Biochemist: The target is a FAS1 domain-containing protein, and the binder is a nanobody.

The target sequence is: MDIVDTAVSAGNFTTLVAAVKAADLVETLKGAGPFTVFAPTDAAFEALPAGTIDDLLKPENKAKLASILTYHVVAGKVMSTDLSDGMTPDTVNGETITIKTEGGVTINGTTVSTADIEADNGVIHVVDAVLMPKG

The starting nanobody is: DVQLQESGGGSVQAGGSLTLSCTASGLVSGILAMGWYRQAPGKERELIATILDNGREIYKDSVQGRFIITRDNTGDNTKSTVTLQMNRLKPEDTAVYYCNTLDARRGVRTWGQGTRVTVSS

Where is the site?

Structural biologist: It spans the target's helical stretches around Asp24 and Ser67, strand residues Phe35 and Ala75, and several loops, including Asp90 to Gly94. Numbering is sequential along each chain, with no antibody scheme. All the structures and binding effects here are computed, so they are plausible estimates rather than measurements.

Biochemist: The first round swaps a residue in the nanobody's CDR3, Arg109His. What happens?

Structural biologist: It is predicted to diminish binding sharply. Arg109 forms a salt bridge with the target's Asp90 and a hydrogen bond to the backbone of neighbouring Thr91. With histidine, the nanobody has no reliable placement on the target. Histidine is shorter and mostly uncharged, so it probably cannot replace those interactions. The starting design stays.

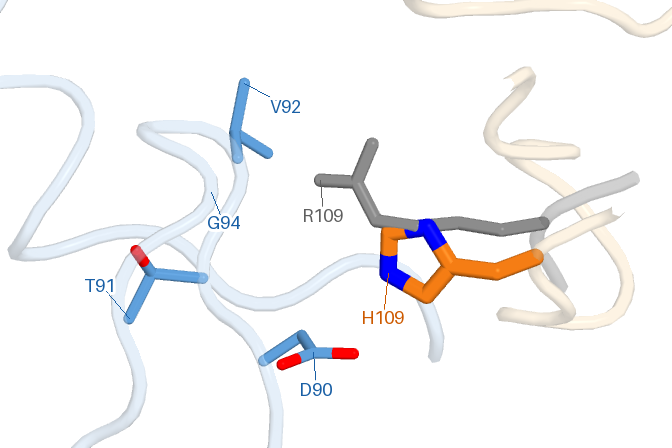
Arg109His beside target Asp90, Thr91 and Val92, with the old side chain gray, the new one orange and target residues blue. Throughout, dashed lines are the polar contacts of just the one model drawn; the text counts only contacts that most of the models share.

Biochemist: What about Leu102Asn, also in CDR3?

Structural biologist: That is a far poorer predicted binder. Leu102 rests against the target's Ala75 and Val92, and with asparagine the binding arrangement becomes uncertain. A polar amide would give up contact with water and gain little from those two nonpolar side chains, which may explain the loss. Leucine is kept.

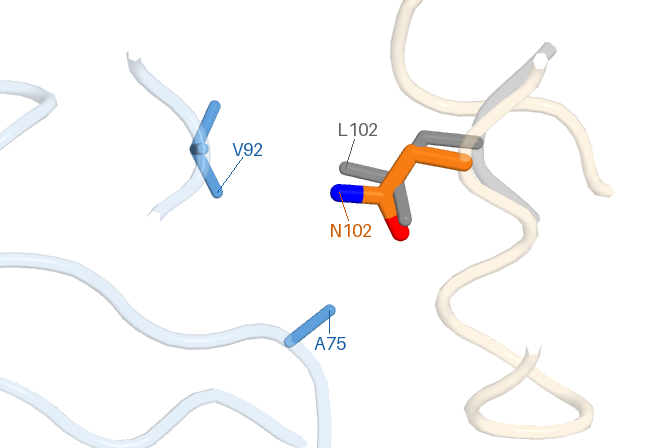
Leu102Asn with target Ala75 and Val92.

Biochemist: And Asn54Gly, in CDR2?

Structural biologist: The modelled interaction gets much stronger. Asn54 hydrogen bonds to the target's Thr28 and Asp24 backbone, whereas glycine only grazes Thr28. The binder's Leu32 and Tyr37 also lose their packing against target Val92 and Gly94, respectively. These losses do not explain a gain; perhaps glycine lets the loop turn with less strain. This becomes the best design so far.

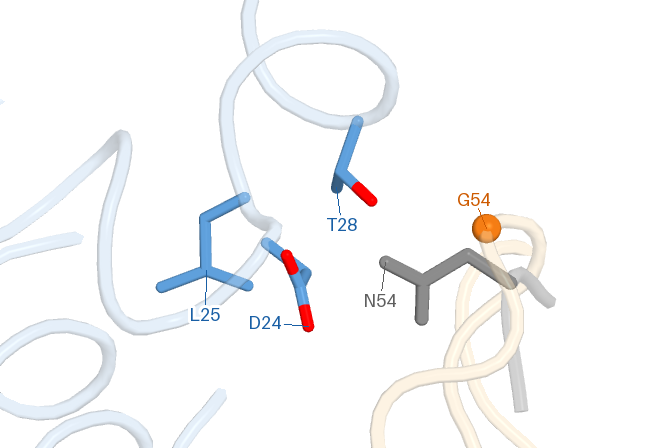
Asn54Gly near target Asp24, Leu25 and Thr28.

Biochemist: On that background, what do Leu52Glu, Asp53Tyr, Leu102Val and Arg109Thr do together?

Structural biologist: The predicted effect is strongly negative. Beforehand, CDR2's Leu52 lightly touches target Leu25, Thr28, Thr70 and Val92, and its neighbour Asp53 brushes that same Thr28. The variant has no dependable modelled complex. Losing the Arg109 salt bridge, shortening Leu102 and putting a charge near nonpolar groups could all contribute, but their effects cannot be separated. None is kept.

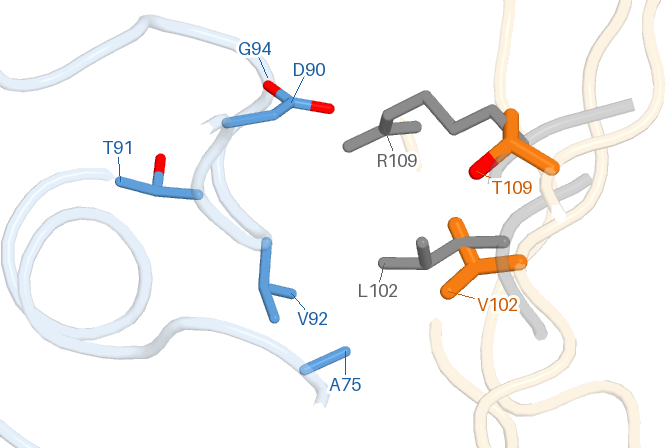
Arg109Thr and Leu102Val, overlaid on the earlier design's pose, with target Ala75, Asp90 and Val92.

Biochemist: How does a round with Leu32Asn, Asp53Tyr, Arg56Glu and Ala104His fare?

Structural biologist: It is predicted to be highly deleterious. In the best design so far, CDR1's Leu32 lies against target Phe35, and CDR3's Ala104 skims the surface nearby. Arg56, in CDR2, makes a salt bridge with the target's Asp24, bonds to its Ala23 backbone and leans on its Leu25, Lys62 and Ala66. The variant cannot be placed with confidence. Glutamate might repel target Asp24, and asparagine might suit the aromatic ring poorly, but neither is tested alone. All four swaps are dropped.

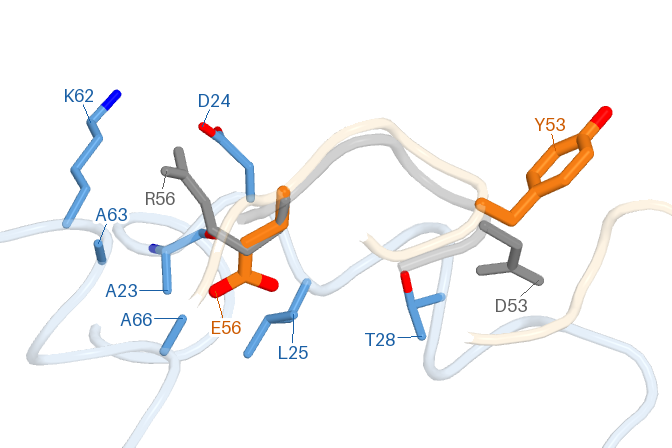
Arg56Glu and Asp53Tyr, overlaid on the earlier design's pose, with target Asp24, Thr28 and Lys62.

Biochemist: What does Asp53Asn do alone?

Structural biologist: It is predicted to boost binding. Where aspartate only brushes the target's Thr28, asparagine makes a hydrogen bond to it, although the binder's Tyr37 loses its bond to the target's Gly94 backbone. A neutral amide can both donate and accept hydrogen bonds, and may be easier to seat against this helix than a charge. The swap joins Asn54Gly in the best design so far.

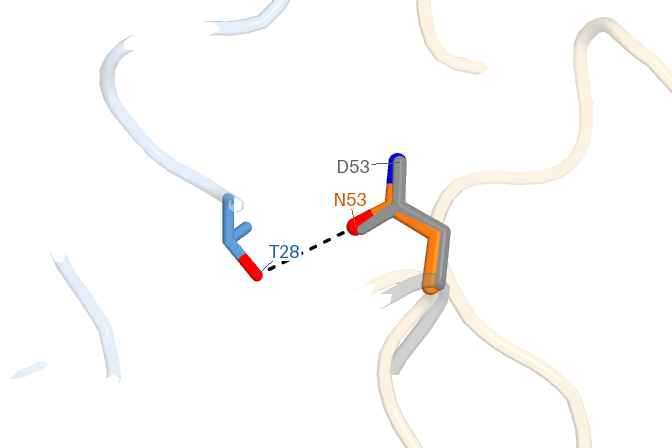
Asp53Asn beside target Thr28.

Biochemist: Next is Leu32Lys, in CDR1.

Structural biologist: The modelled interaction gets much weaker. At this stage Leu32 contacts both Phe35 and Val92 of the target, while the lysine variant finds no convincing position. The likely cost is pushing a charged group into a hydrophobic patch. Leucine remains.

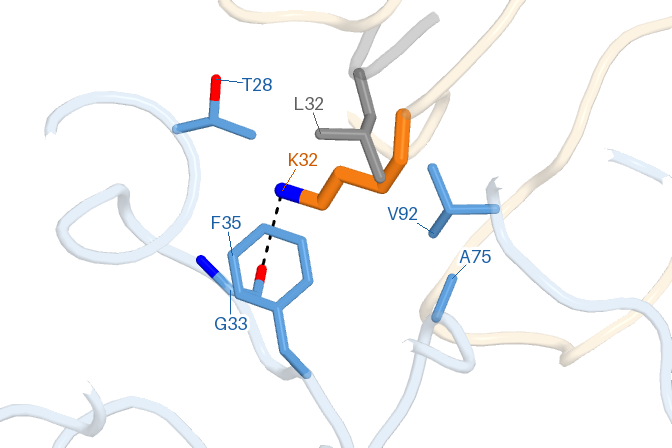
Leu32Lys with target Phe35, Ala75 and Val92.

Biochemist: What comes of combining Gly30Ser, Arg56Gln, Ala104Ile and Gly107Ala?

Structural biologist: The result is a better predicted binder. In CDR3, glancing contacts become firm ones: Ile104 sits against target Gly33, Phe35 and Ala75, and Ala107 also meets that alanine. Gln56 gives up arginine's salt bridge and several other contacts, but bonds to the target's Asp24 backbone and still rests on its Leu25. Position 30, in CDR1, has no lasting contact before or after.

Elsewhere, the binder's Tyr37 regains its bond and packing with target Gly94, while its Leu47 loses contact with that glycine and its Leu32 with target Phe35. Fuller hydrophobic coverage by CDR3 is a plausible reason for the gain, though this round isolates no swap. All four are carried forward.

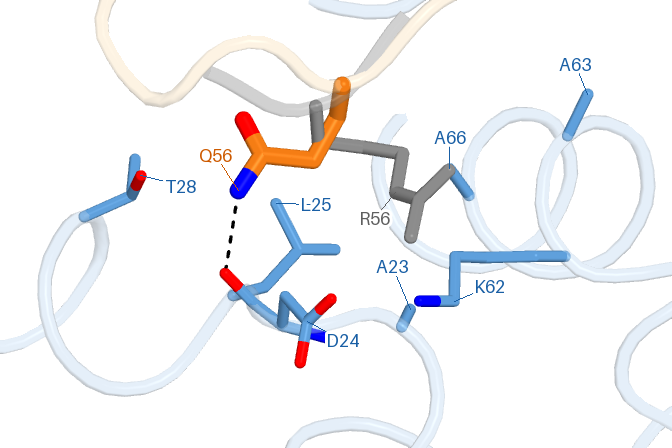
Arg56Gln among target Ala23, Asp24, Leu25, Lys62 and Ala66.

Biochemist: How about Arg109Lys?

Structural biologist: It is predicted to diminish binding. Lysine preserves the packing and salt bridge with target Asp90 but loses the hydrogen bond to the Thr91 backbone. In the framework, Tyr37 loses its packing on target Gly94, and Asp61 its salt bridge with target Lys64. Charge seems to do only part of the job, since arginine's broad guanidinium group can engage both partners at once. Arginine stays.

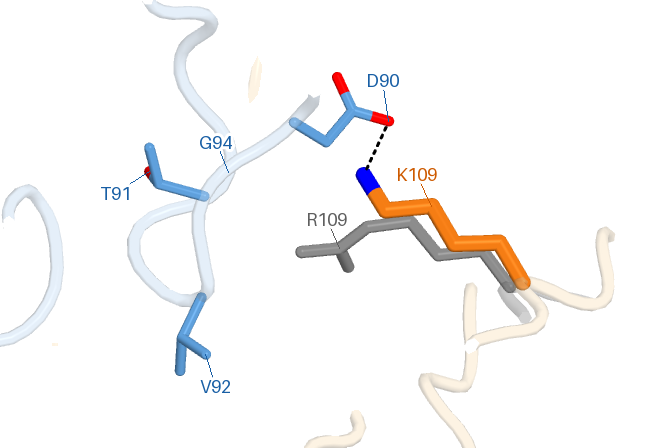
Arg109Lys beside target Asp90 and Thr91.

Biochemist: The next round has Asn53Ser, Leu102Ile, Ile104Trp and Arg109Ser. What is the outcome?

Structural biologist: It is a much poorer predicted binder. No trustworthy complex emerges, so I can only reason from the old contacts. Ser109 cannot form a salt bridge with target Asp90, tryptophan may crowd the surface Ile104 occupies, and isoleucine branches differently from Leu102. Asn53 by now only grazes target Thr28. The blame cannot be assigned to one swap, and the set is discarded.

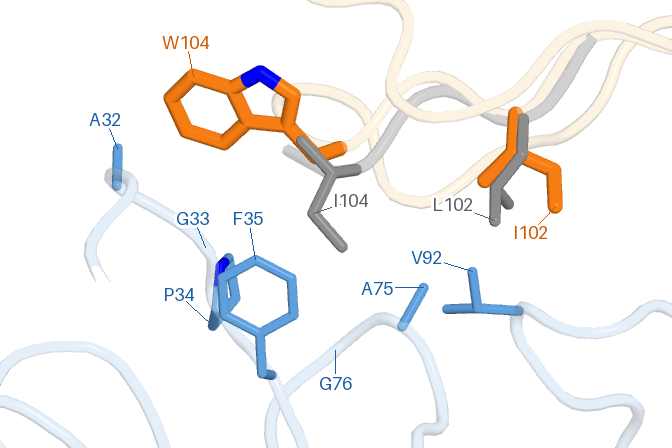
Ile104Trp and Leu102Ile, overlaid on the earlier design's pose, with target Gly33, Phe35, Ala75 and Val92.

Biochemist: And Ile104Ala by itself?

Structural biologist: The predicted effect is negative. Isoleucine's close fit against target Gly33, Phe35 and Ala75 dwindles to a light touch on Gly33 and Pro34. Because this reverses just one of the four swaps adopted together, it suggests that the larger hydrophobic side chain contributes in this design. Ile104 is retained.

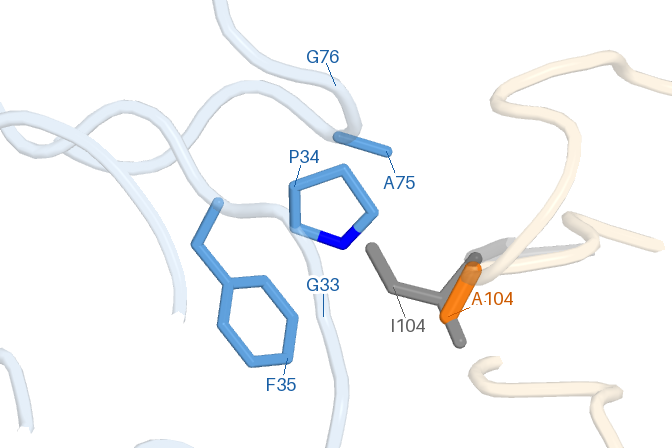
Ile104Ala with target Gly33, Pro34, Phe35 and Ala75.

Biochemist: What about Gln56Val, Asp103Glu, Ile104Gly and Ala107Gly together?

Structural biologist: The combination is predicted to be roughly neutral. Val56 lies against target Asp24 and Leu25 without glutamine's hydrogen bond. In CDR3, Glu103 just reaches target Ala75, where aspartate has no steady contact, and both glycines make only faint contacts. The binder's Leu102 loses its packing on target Ala75, and its Leu32 shifts from target Val92 to Phe35.

Given the result for Ile104Ala, the contacts do not explain why glycine is tolerated here. Other swaps may compensate, or the loop may adjust. The best design so far is unchanged.

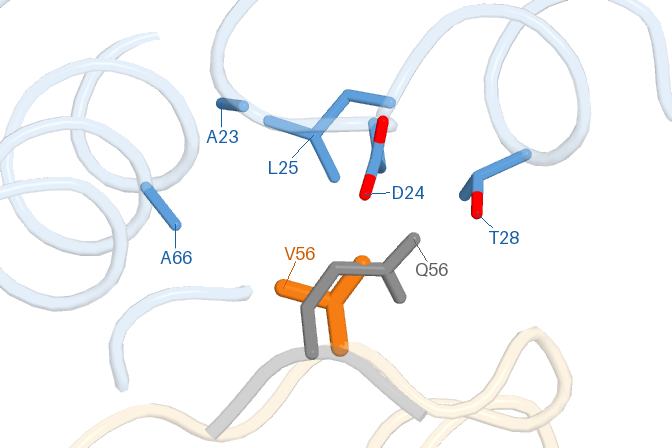
Gln56Val near target Asp24 and Leu25.

Biochemist: What does Tyr59Phe do, in CDR2?

Structural biologist: The modelled interaction stays about the same. Neither ring makes a persistent contact with the target, so the hydroxyl appears to matter little to the interface. Tyrosine is left in place.

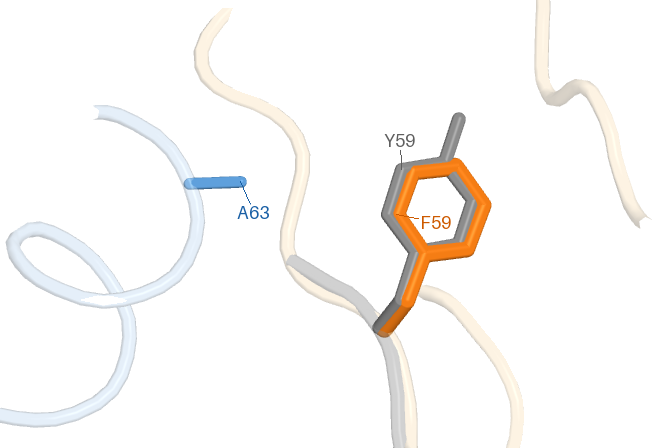
Tyr59Phe with target Ala63.

Biochemist: And Leu52Tyr, in the same loop?

Structural biologist: That is predicted to diminish binding greatly. Leu52 only lightly touches target Leu25, Thr70 and Val92, yet with tyrosine the nanobody has no well-defined position. There may be too little room for a large, rigid ring with a polar tip. Light contact does not make a position free to vary, and leucine stays.

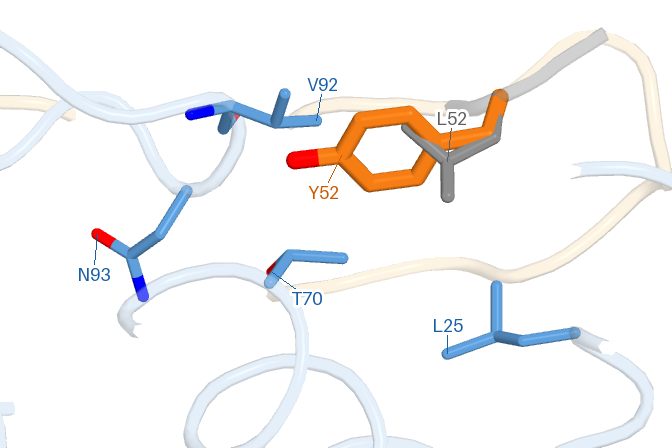
Leu52Tyr, overlaid on the earlier design's pose, with target Leu25, Thr70, Val92 and Asn93.

Biochemist: How do Leu52Ser, Gln56Val, Leu102Met and Arg109Asp fare as a set?

Structural biologist: They are predicted to be strongly deleterious, and the complex is too uncertain to read new contacts from. Asp109 would face the target's Asp90 with a like charge, replacing attraction with repulsion. Changing both leucines may also disturb the fit around target Val92. Val56 appears in the earlier neutral combination, so it is a less likely culprit, but nothing is isolated. None is adopted.

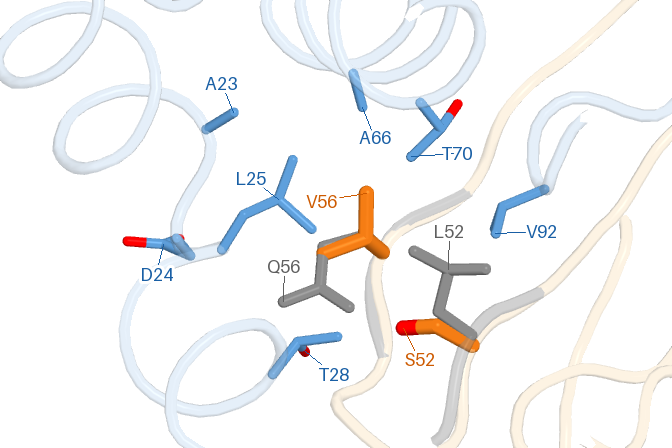
Gln56Val and Leu52Ser, overlaid on the earlier design's pose, with target Asp24, Leu25, Thr70 and Val92.

Biochemist: What about Arg105Ser, in CDR3?

Structural biologist: Predicted binding is essentially unchanged. Arginine skims the target's Ala32, Gly33 and Pro34, and serine still brushes the latter two. Unlike Arg109, this arginine has no salt bridge to lose, which probably explains the tolerance. The swap is not carried forward.

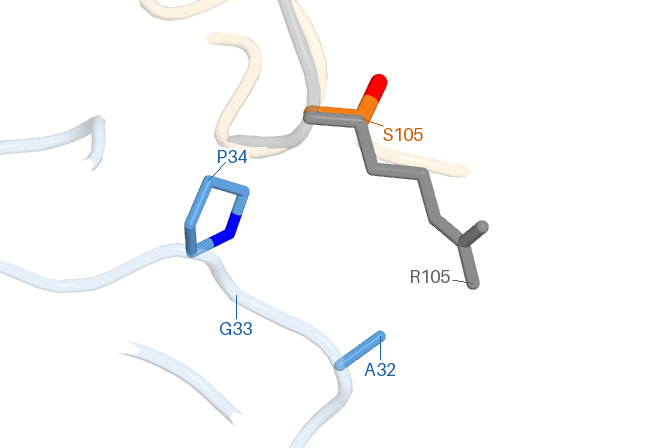
Arg105Ser beside target Ala32, Gly33 and Pro34.

Biochemist: Which design comes out best overall?

Structural biologist: The one carrying Gly30Ser, Asp53Asn, Asn54Gly, Arg56Gln, Ala104Ile and Gly107Ala. It is a far better predicted binder than the start, and its interface is modelled with confidence.

Its sequence is: DVQLQESGGGSVQAGGSLTLSCTASGLVSSILAMGWYRQAPGKERELIATILNGGQEIYKDSVQGRFIITRDNTGDNTKSTVTLQMNRLKPEDTAVYYCNTLDIRRAVRTWGQGTRVTVSS

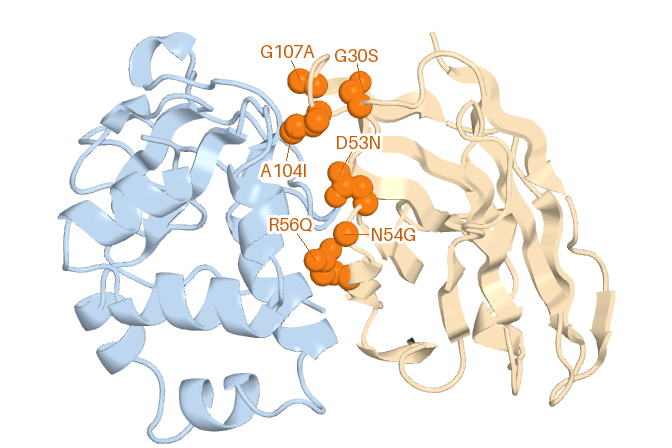
The whole final complex, with the target pale blue, the binder pale orange and side chains that differ from the start as orange spheres.

Biochemist: So what does this target want from a binder?

Structural biologist: The predictions favor arginine at binder position 109, reaching both Asp90 and the Thr91 backbone of the target. They also favor nonpolar cover for the target's Phe35, Ala75 and Val92, supplied by Leu32, Leu102 and Ile104, with Ala107 alongside, though its own contribution is untested. Near the target's Thr28, they prefer neutral asparagine at 53 and glycine at 54. Glutamine fits at 56, but is only assessed in combinations.

Three unvaried binder residues complete the modelled interface: Tyr37 bonds to the target's Gly94 backbone, Ile58 lies against its Ala66, Ser67 and Thr70, and Asp61 engages its Lys64 and Gly135. Binder positions 59 and 105 tolerate the swaps tried. The predictions argue against replacing Arg109, even with lysine, putting charged or polar groups at 32 or 102, placing a bulky ring at 52, or trimming Ile104 to alanine on its own.